A cysteine, flanked by a valine and an isoleucine, marks the site on this target, a PII-like signaling protein from Nitrosomonas. The binder is a 94-residue minibinder. All structures and outcomes here come from a structure prediction model, and none has been tested by experiment.

Target sequence: MKRIDIVVGADKIDELVDILLENKIRGYSIIRRISGLGARGHRTPEDVLNEEENVLVFLVCENDTAKALVESLQPKLKGFGGVCIVSDCLWVEGAAVSY

Starting design: GNISMGEDVNGNPLLDIDYREEGGLRLILFQDPRDPDYYILLVFDKDENVVALYHLTPDEAIEVIREYLEEYGLDEYIDETLAEVRKFIEEQSH

The two are predicted to dock like this:
């Protein structure tokens, strides 16, 4: 399984969701700028302009699905000015064991 | 160990600060590709829940990261972590 975290401008959410659906992704979460009380979650007193607001979209999928999704996203992200980060969900302990 | 240089899918550098086993905290820091004066900080707990998403200047990023390390009982890692954060930010500047 892969975890995929995608950061884009809020104005690109609809285009991103279209790409997710084209790649058979049905389950994803959208996180907008901080609205909770994380450790110090209200440290930026003003957000930047609305069109510059970043959102995080994240999902988990199988490796083959993740590969196809990343291939679809790569050219679009350059145009969006977005970031996509892929992580292994199942392989957390190998590095931890080698502390 | 806990701090590594990584890349997004397009090769843009990111800093992965992974203290999930030490204190249940993981931070990912990268320069905003739309605004090079700003950084994006992603904050995760040990269960991969998103704790926070920040849009920060370099000085704000350092301050917020320090505060998360304190809140999660990771005080012994602060100096090492912030040295790596400052190095990462300096490398992106020019």
């Amino acid at each position: 399984m892969k975890r995929i975290d995608i950061v884009v401008g809020a104005d690109k959410i609809d285009e991103l969701v279209d790409i997710l659906l084209e790649n058979k992704i049905r389950g994803y979460s959208i996180i907008r700028r901080i609205s909770g009380l994380g450790a110090r979650g209200h440290r930026t007193p003003e957000d930047v302009l609305n069109e510059e607001e970043n959102v995080l979209v994240f999902l988990v999928c199988e490796n083959d699905t993740a590969k196809a999704l990343v291939e679809s996203l790569q050219p679009k992200l350059k145009g969006f000015g977005g970031v996509c980060i892929v992580s292994d969900c199942l392989w957390v302990e190998g590095a931890a064991v080698s502390y | 160990g806990n701090i590594s240089m990584g890349e997004d899918v397009n090769g843009n550098p990111l800093l992965d600060i992974d203290y999930r086993e030490e204190g249940g905290l993981r931070l990912i820091l990268f320069q905003d590709p739309r605004d090079p004066d700003y950084y994006i900080l992603l904050v995760f707990d040990k269960d991969e829940n998103v704790v926070a998403l920040y849009h920060l200047t370099p000085d704000e990023a350092i301050e917020v990261i320090r505060e998360y390390l304190e809140e999660y009982g990771l005080d012994e890692y602060i100096d090492e972590t912030l040295a790596e954060v400052r190095k990462f930010i300096e490398e992106q500047s020019h």

That cysteine is the target's Cys84, and in the starting design it makes a backbone hydrogen bond with the binder's Val9. Each variant introduces mutations into the working design, the best binder so far, and is compared with it.

What does Glu67→Gln do in the binder's first helix?

Prediction: It is tolerated, with no real gain, so the working design stays. Glu67 packs against the target's Arg40, whereas the uncharged glutamine finds no steady partner. That contact appears to be dispensable.

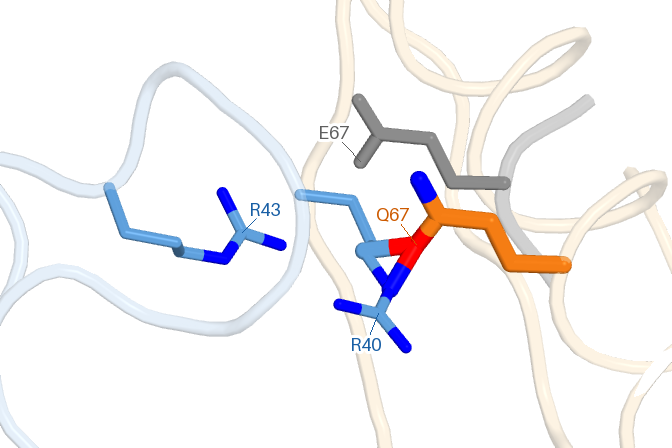
Glu67→Gln near the target's Arg40 and Arg43, with the old side chain gray, the new one orange and target residues blue. Each close-up shows one of several predicted models, with close polar atoms joined by dashes; a bond that most other predictions lack is treated as absent in the text.

What about Arg34→His/Glu67→Leu, in a loop and that same helix?

Prediction: This variant is less likely to bind, by the model, and is set aside. Arg34 hydrogen-bonds to the backbone of the target's Glu51 and rests on Gly81. The shorter histidine bonds to the backbone of the target's Phe80 instead, Leu67 only grazes Arg40, and the binder shifts. Losing arginine's reach may matter, but neither mutation is tested alone.

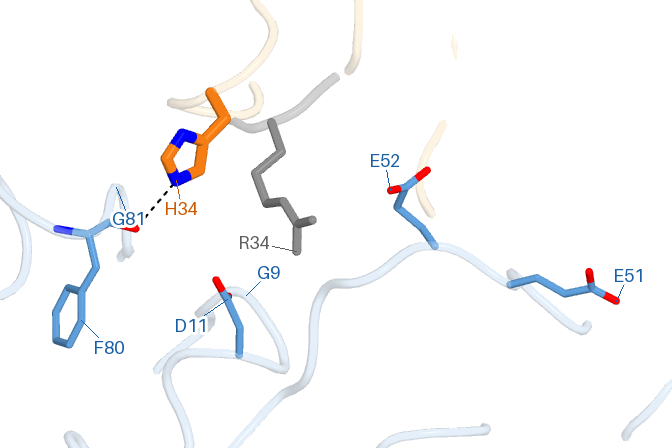
Arg34→His with the target's Glu51, Glu52, Phe80 and Gly81.

How does the binder take the loop mutation Glu22→Trp?

Prediction: It makes little difference and is not kept. Neither residue holds a steady contact with the target, so the large ring adds nothing to the interface. Elsewhere, the binder's Asn10 loses its hydrogen bond to the target's Gln74, at no evident cost.

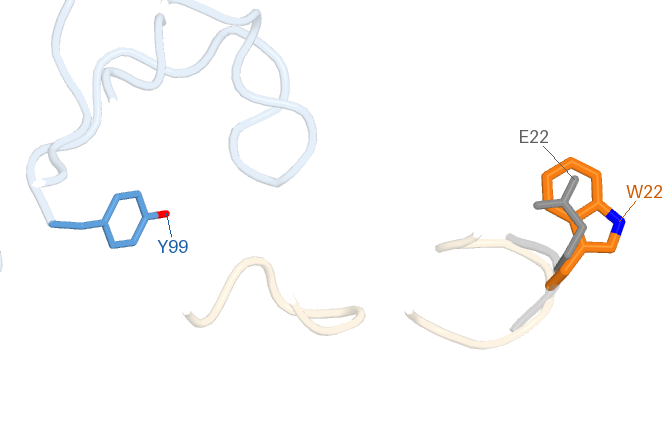
Glu22→Trp with the target's Tyr99.

What follows from Tyr54→Glu/Tyr68→Phe, in the fifth strand and first helix?

Prediction: The pair is advantageous, and the variant becomes the working design. Tyr54 packs on the target's Ile34, while the glutamate only brushes Gly36 and Leu37. Position 68 gives up its faint contact with the target's Gly38 and Ala39. The binder shifts, and its Leu53 now packs against the target's Asn54. A better overall seating may explain the gain, which cannot be assigned to either mutation.

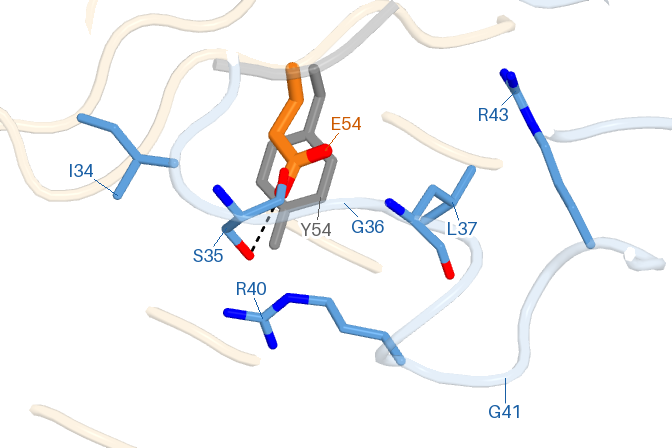
Tyr54→Glu beside the target's Ile34, Ser35, Gly36 and Leu37.

What happens with Ala52→Leu, also in the fifth strand?

Prediction: The mutation is damaging and is dropped. Alanine lightly touches the target's Ile34, and leucine extends this only to glancing contacts with Ser35 and Gly36. The binder gains a backbone hydrogen bond from Leu53 to the target's Ile34 and a salt bridge from Glu54 to the target's Arg33. However, its Leu53 leaves the target's Asn54, and its Pro33 leaves Gly82. The extra bulk may push the surfaces out of fit.

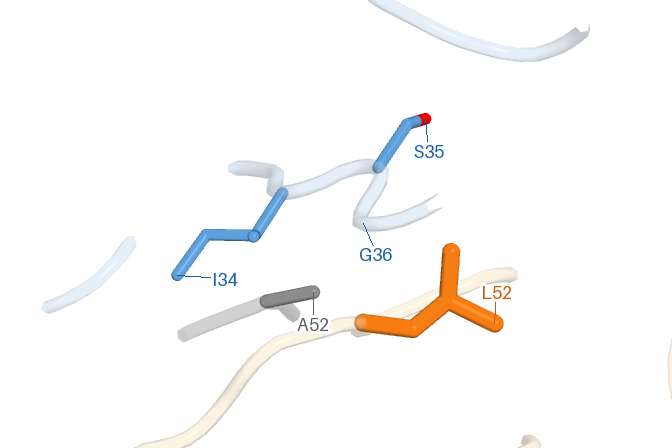
Ala52→Leu with the target's Ile34, Ser35 and Gly36.

How does Phe30→Leu/Ile40→Thr fare in the third and fourth strands?

Prediction: The variant is far less likely to bind, by the model, and is discarded. In the working design, Phe30 covers the target's Val7, Val83 and Ile85, and Ile40 also presses on Val7. After the mutations, the model cannot place the binder with confidence. Both side chains shrink and one turns polar, which probably leaves this hydrophobic patch poorly covered, though their separate shares are unknown.

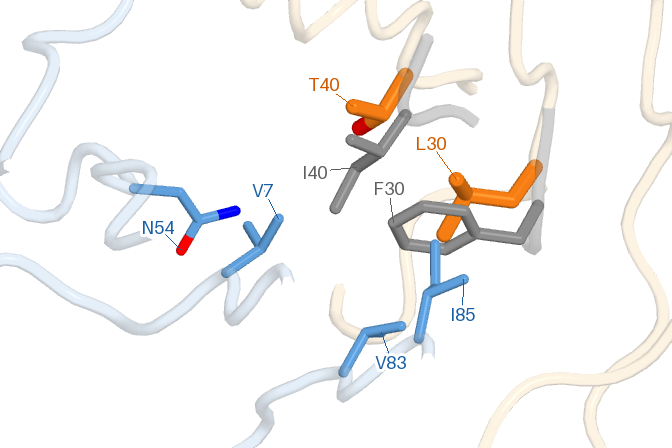
Phe30→Leu/Ile40→Thr with the target's Val7, Asn54, Val83 and Ile85.

What comes of Gly6→Gln/Val50→Pro, in the first strand and a loop?

Prediction: Together they are advantageous, and both enter the working design. Position 6 has no steady target contact before or after. Val50 packs on the target's Ile31, Ile34, Leu56 and Phe58, and proline keeps only Leu56 and Phe58. The binder's Leu53 picks up Ile34, its Glu48 reaches the target's Trp91, and its Glu71 pairs with Arg40, while its Phe30 loses Ile85. Proline could stiffen the loop and replacing glycine could steady the strand, but the effects are not separated.

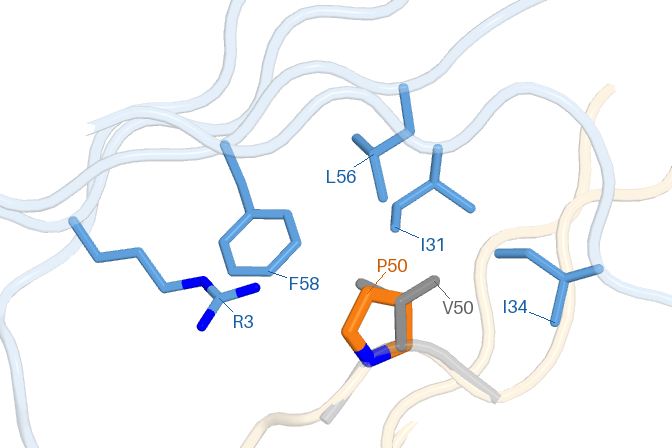
Val50→Pro with the target's Ile31, Ile34, Leu56 and Phe58.

Does Phe68→His, in the first helix, change anything?

Prediction: The model finds this variant about as likely to bind, so phenylalanine stays. Neither ring touches the target steadily, which may be why a more polar one serves equally well.

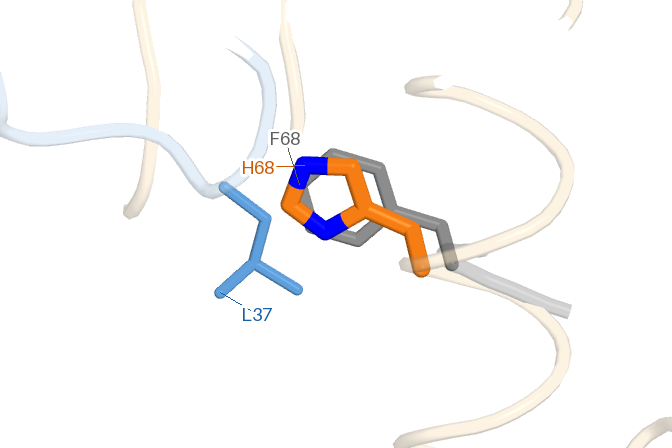
Phe68→His with the target's Leu37.

And Glu60→Ala/Val64→Glu, along the same helix?

Prediction: The pair is tolerated, leaving the working design as it is. Alanine loses the faint contact between Glu60 and the target's His42. Val64 skims the target's Leu37 and His42, and its replacement skims His42 and Arg43. The new acid forms no salt bridge with that arginine, so light contacts are simply exchanged.

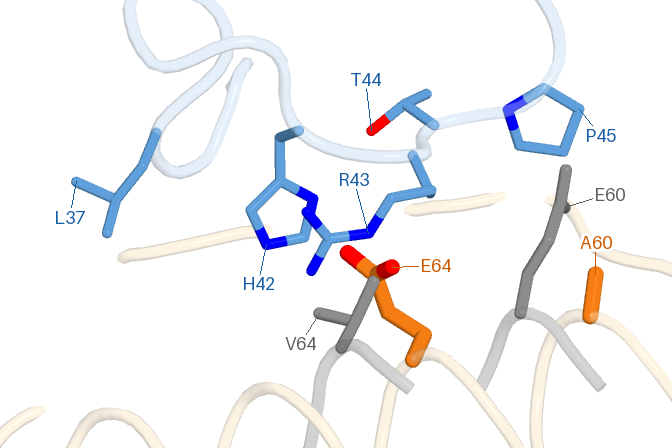
Glu60→Ala/Val64→Glu near the target's Leu37, His42 and Arg43.

What is the effect of Glu48→Met in the loop ahead of Pro50?

Prediction: By the model, the variant is more likely to bind, and it becomes the working design. Glu48 forms a salt bridge with the target's Arg3, packs on Trp91 and hydrogen-bonds to that residue's backbone. Methionine gives these up, retaining the backbone hydrogen bond and packing with Arg3. The contacts alone do not explain the gain. Possibly a neutral, flexible chain lies along the arginine without the cost of stripping water from a charged group.

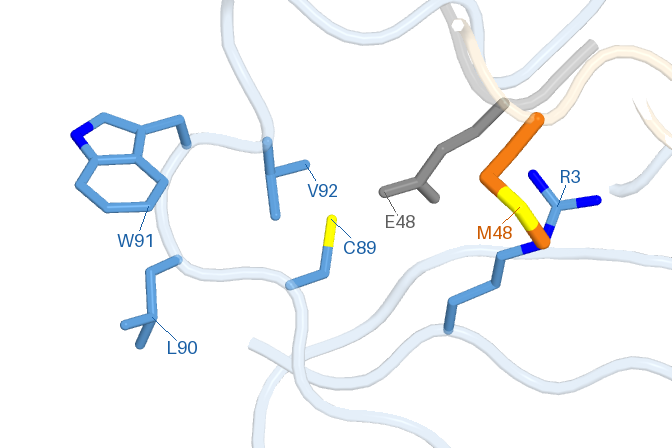
Glu48→Met with the target's Arg3 and Trp91.

How does the design respond to Leu56→Asp/Phe68→Glu, in the fifth strand and first helix?

Prediction: The outcome is essentially unchanged, and neither mutation is adopted. The binder's Leu56 only grazes the target's Arg43, and neither new acid finds a steady partner. Some contacts elsewhere lapse, including the salt bridge from the binder's Arg34 to the target's Glu52, without an apparent penalty.

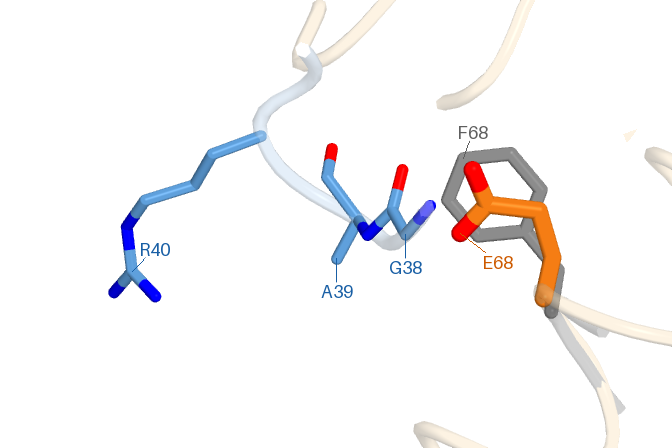
Phe68→Glu near the target's Gly38, Ala39 and Arg40.

What if Phe68→Glu is paired differently, as Pro50→Tyr/Phe68→Glu?

Prediction: This combination is damaging, so the working design stands. Tyrosine keeps proline's packing on the target's Leu56 and Phe58, adds Ile31 and hydrogen-bonds to Asp5, while Glu68 again has no steady contact. The binder's Leu42 comes away from the target's Leu56, but that also happens in the previous, tolerated variant. Since Glu68 is present there too, suspicion falls on the bulk of tyrosine or the loss of proline's rigidity, although this mutation is not tested alone.

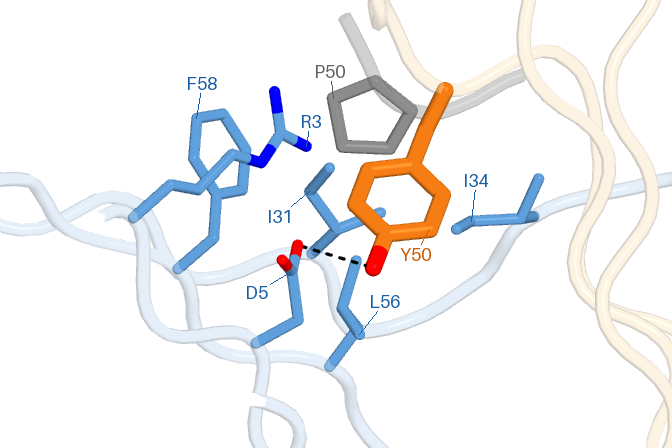
Pro50→Tyr with the target's Asp5, Ile31, Leu56 and Phe58.

Where does Ala52→Gly leave the fifth strand?

Prediction: The mutation is tolerated but brings no benefit, and alanine remains. Removing the methyl group ends a slight contact with the target's Ile34 and leaves one with Ser35. Taken with the leucine result, this suggests that the position needs to be small more than it needs to pack.

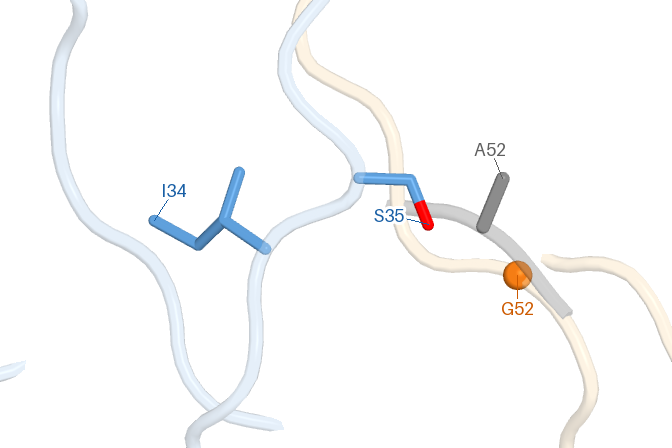
Ala52→Gly with the target's Ile34 and Ser35.

What does the model make of Val64→Ala in the first helix?

Prediction: The variant is neither more nor less likely to bind and is not carried forward. A light touch on the target's Leu37 becomes a light touch on Arg40. The binder's His55 and Glu60 lose their polar links to the target's Arg43, and its Arg34 loses the salt bridge with Glu52, so these links seem not to be essential.

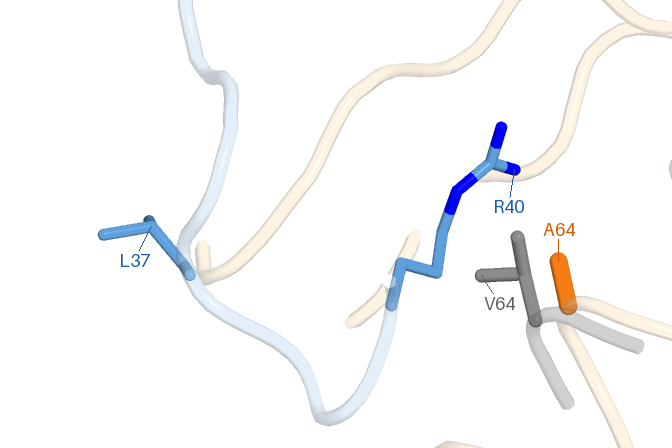
Val64→Ala with the target's Leu37 and Arg40.

How does the shorter acid of Glu54→Asp perform in the fifth strand?

Prediction: It is tolerated, with no advantage, so glutamate is retained. Glu54 hydrogen-bonds to the backbone of the target's Gly36, whereas aspartate packs against that glycine. The binder's Phe68 also comes to rest on the target's Arg40. The exact length of this acid seems to matter little.

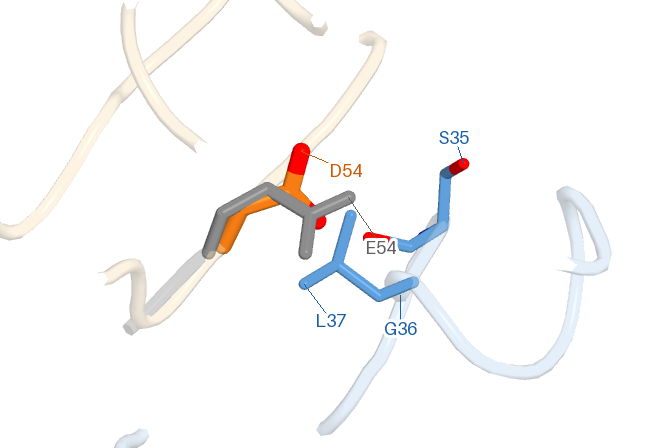
Glu54→Asp with the target's Ser35, Gly36 and Leu37.

What results from Asp8→Leu/Glu60→Trp, in the first strand and first helix?

Prediction: The pair is severely damaging and is rejected. Asp8 packs on the target's Val83 and hydrogen-bonds to the backbone of Cys84, but leucine holds no steady contact. Next door, the binder's Val9 loses its backbone bond to Cys84, and its Asn10 lets go of the target's Gln74. Trp60 trades a salt bridge with the target's Arg43 for packing on His42 and Arg43. Disruption around Cys84 is a plausible cause, since leucine's side chain cannot hydrogen-bond, but a contribution from the tryptophan cannot be excluded.

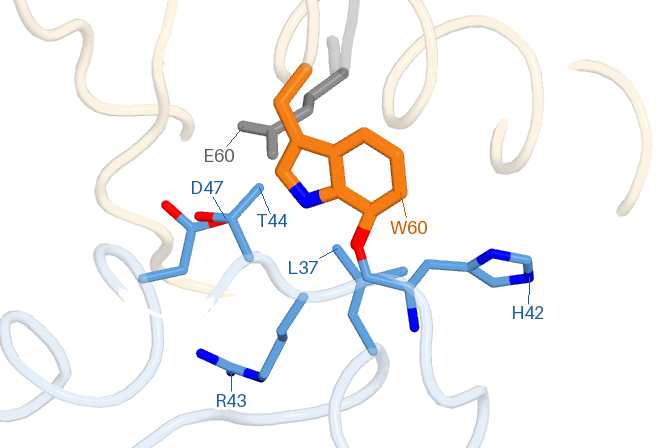
Glu60→Trp with the target's His42 and Arg43.

The best design overall carries Gly6→Gln/Glu48→Met/Val50→Pro/Tyr54→Glu/Tyr68→Phe. By the model, it is far more likely to bind than the starting design, and its interface is predicted with confidence.

Final design: GNISMQEDVNGNPLLDIDYREEGGLRLILFQDPRDPDYYILLVFDKDMNPVALEHLTPDEAIEVIREFLEEYGLDEYIDETLAEVRKFIEEQSH

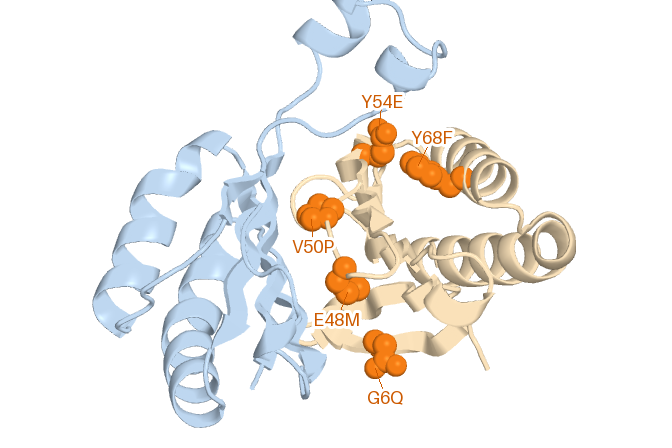
The whole final complex, with the target pale blue, the binder pale orange and side chains that differ from the start as orange spheres.

So what does this target want from a binder? The predictions favor hydrogen bonds to the backbone of its Cys84 and Gln74, supplied by the binder's Asp8, Val9 and Asn10. They also favor substantial hydrophobic side chains over the target's Val7, Val83 and Ile85, here from Leu14, Ile28, Phe30, Ile40 and Leu42.

Further along the binder, the preferred arrangement has methionine at 48 against the target's Arg3, a compact proline at 50 on its Leu56 and Phe58, and Leu53 against its Ile34, Asn54 and Val55. Binder position 52 does best with alanine or glycine, position 54 accepts either acid, and the long Arg34 is worth keeping near the target's Glu52 and Gly81. Helix positions 64 and 68 accept varied side chains, and the helix's contacts with the target's Arg40 and Arg43 look optional.

The predictions argue against bulk at binder position 52. On the evidence of paired mutations, they also discourage a large ring at 50, smaller or polar residues at 30 and 40, and a hydrophobic replacement for Asp8. Added contacts and salt bridges do not in themselves make a variant more likely to bind in the model.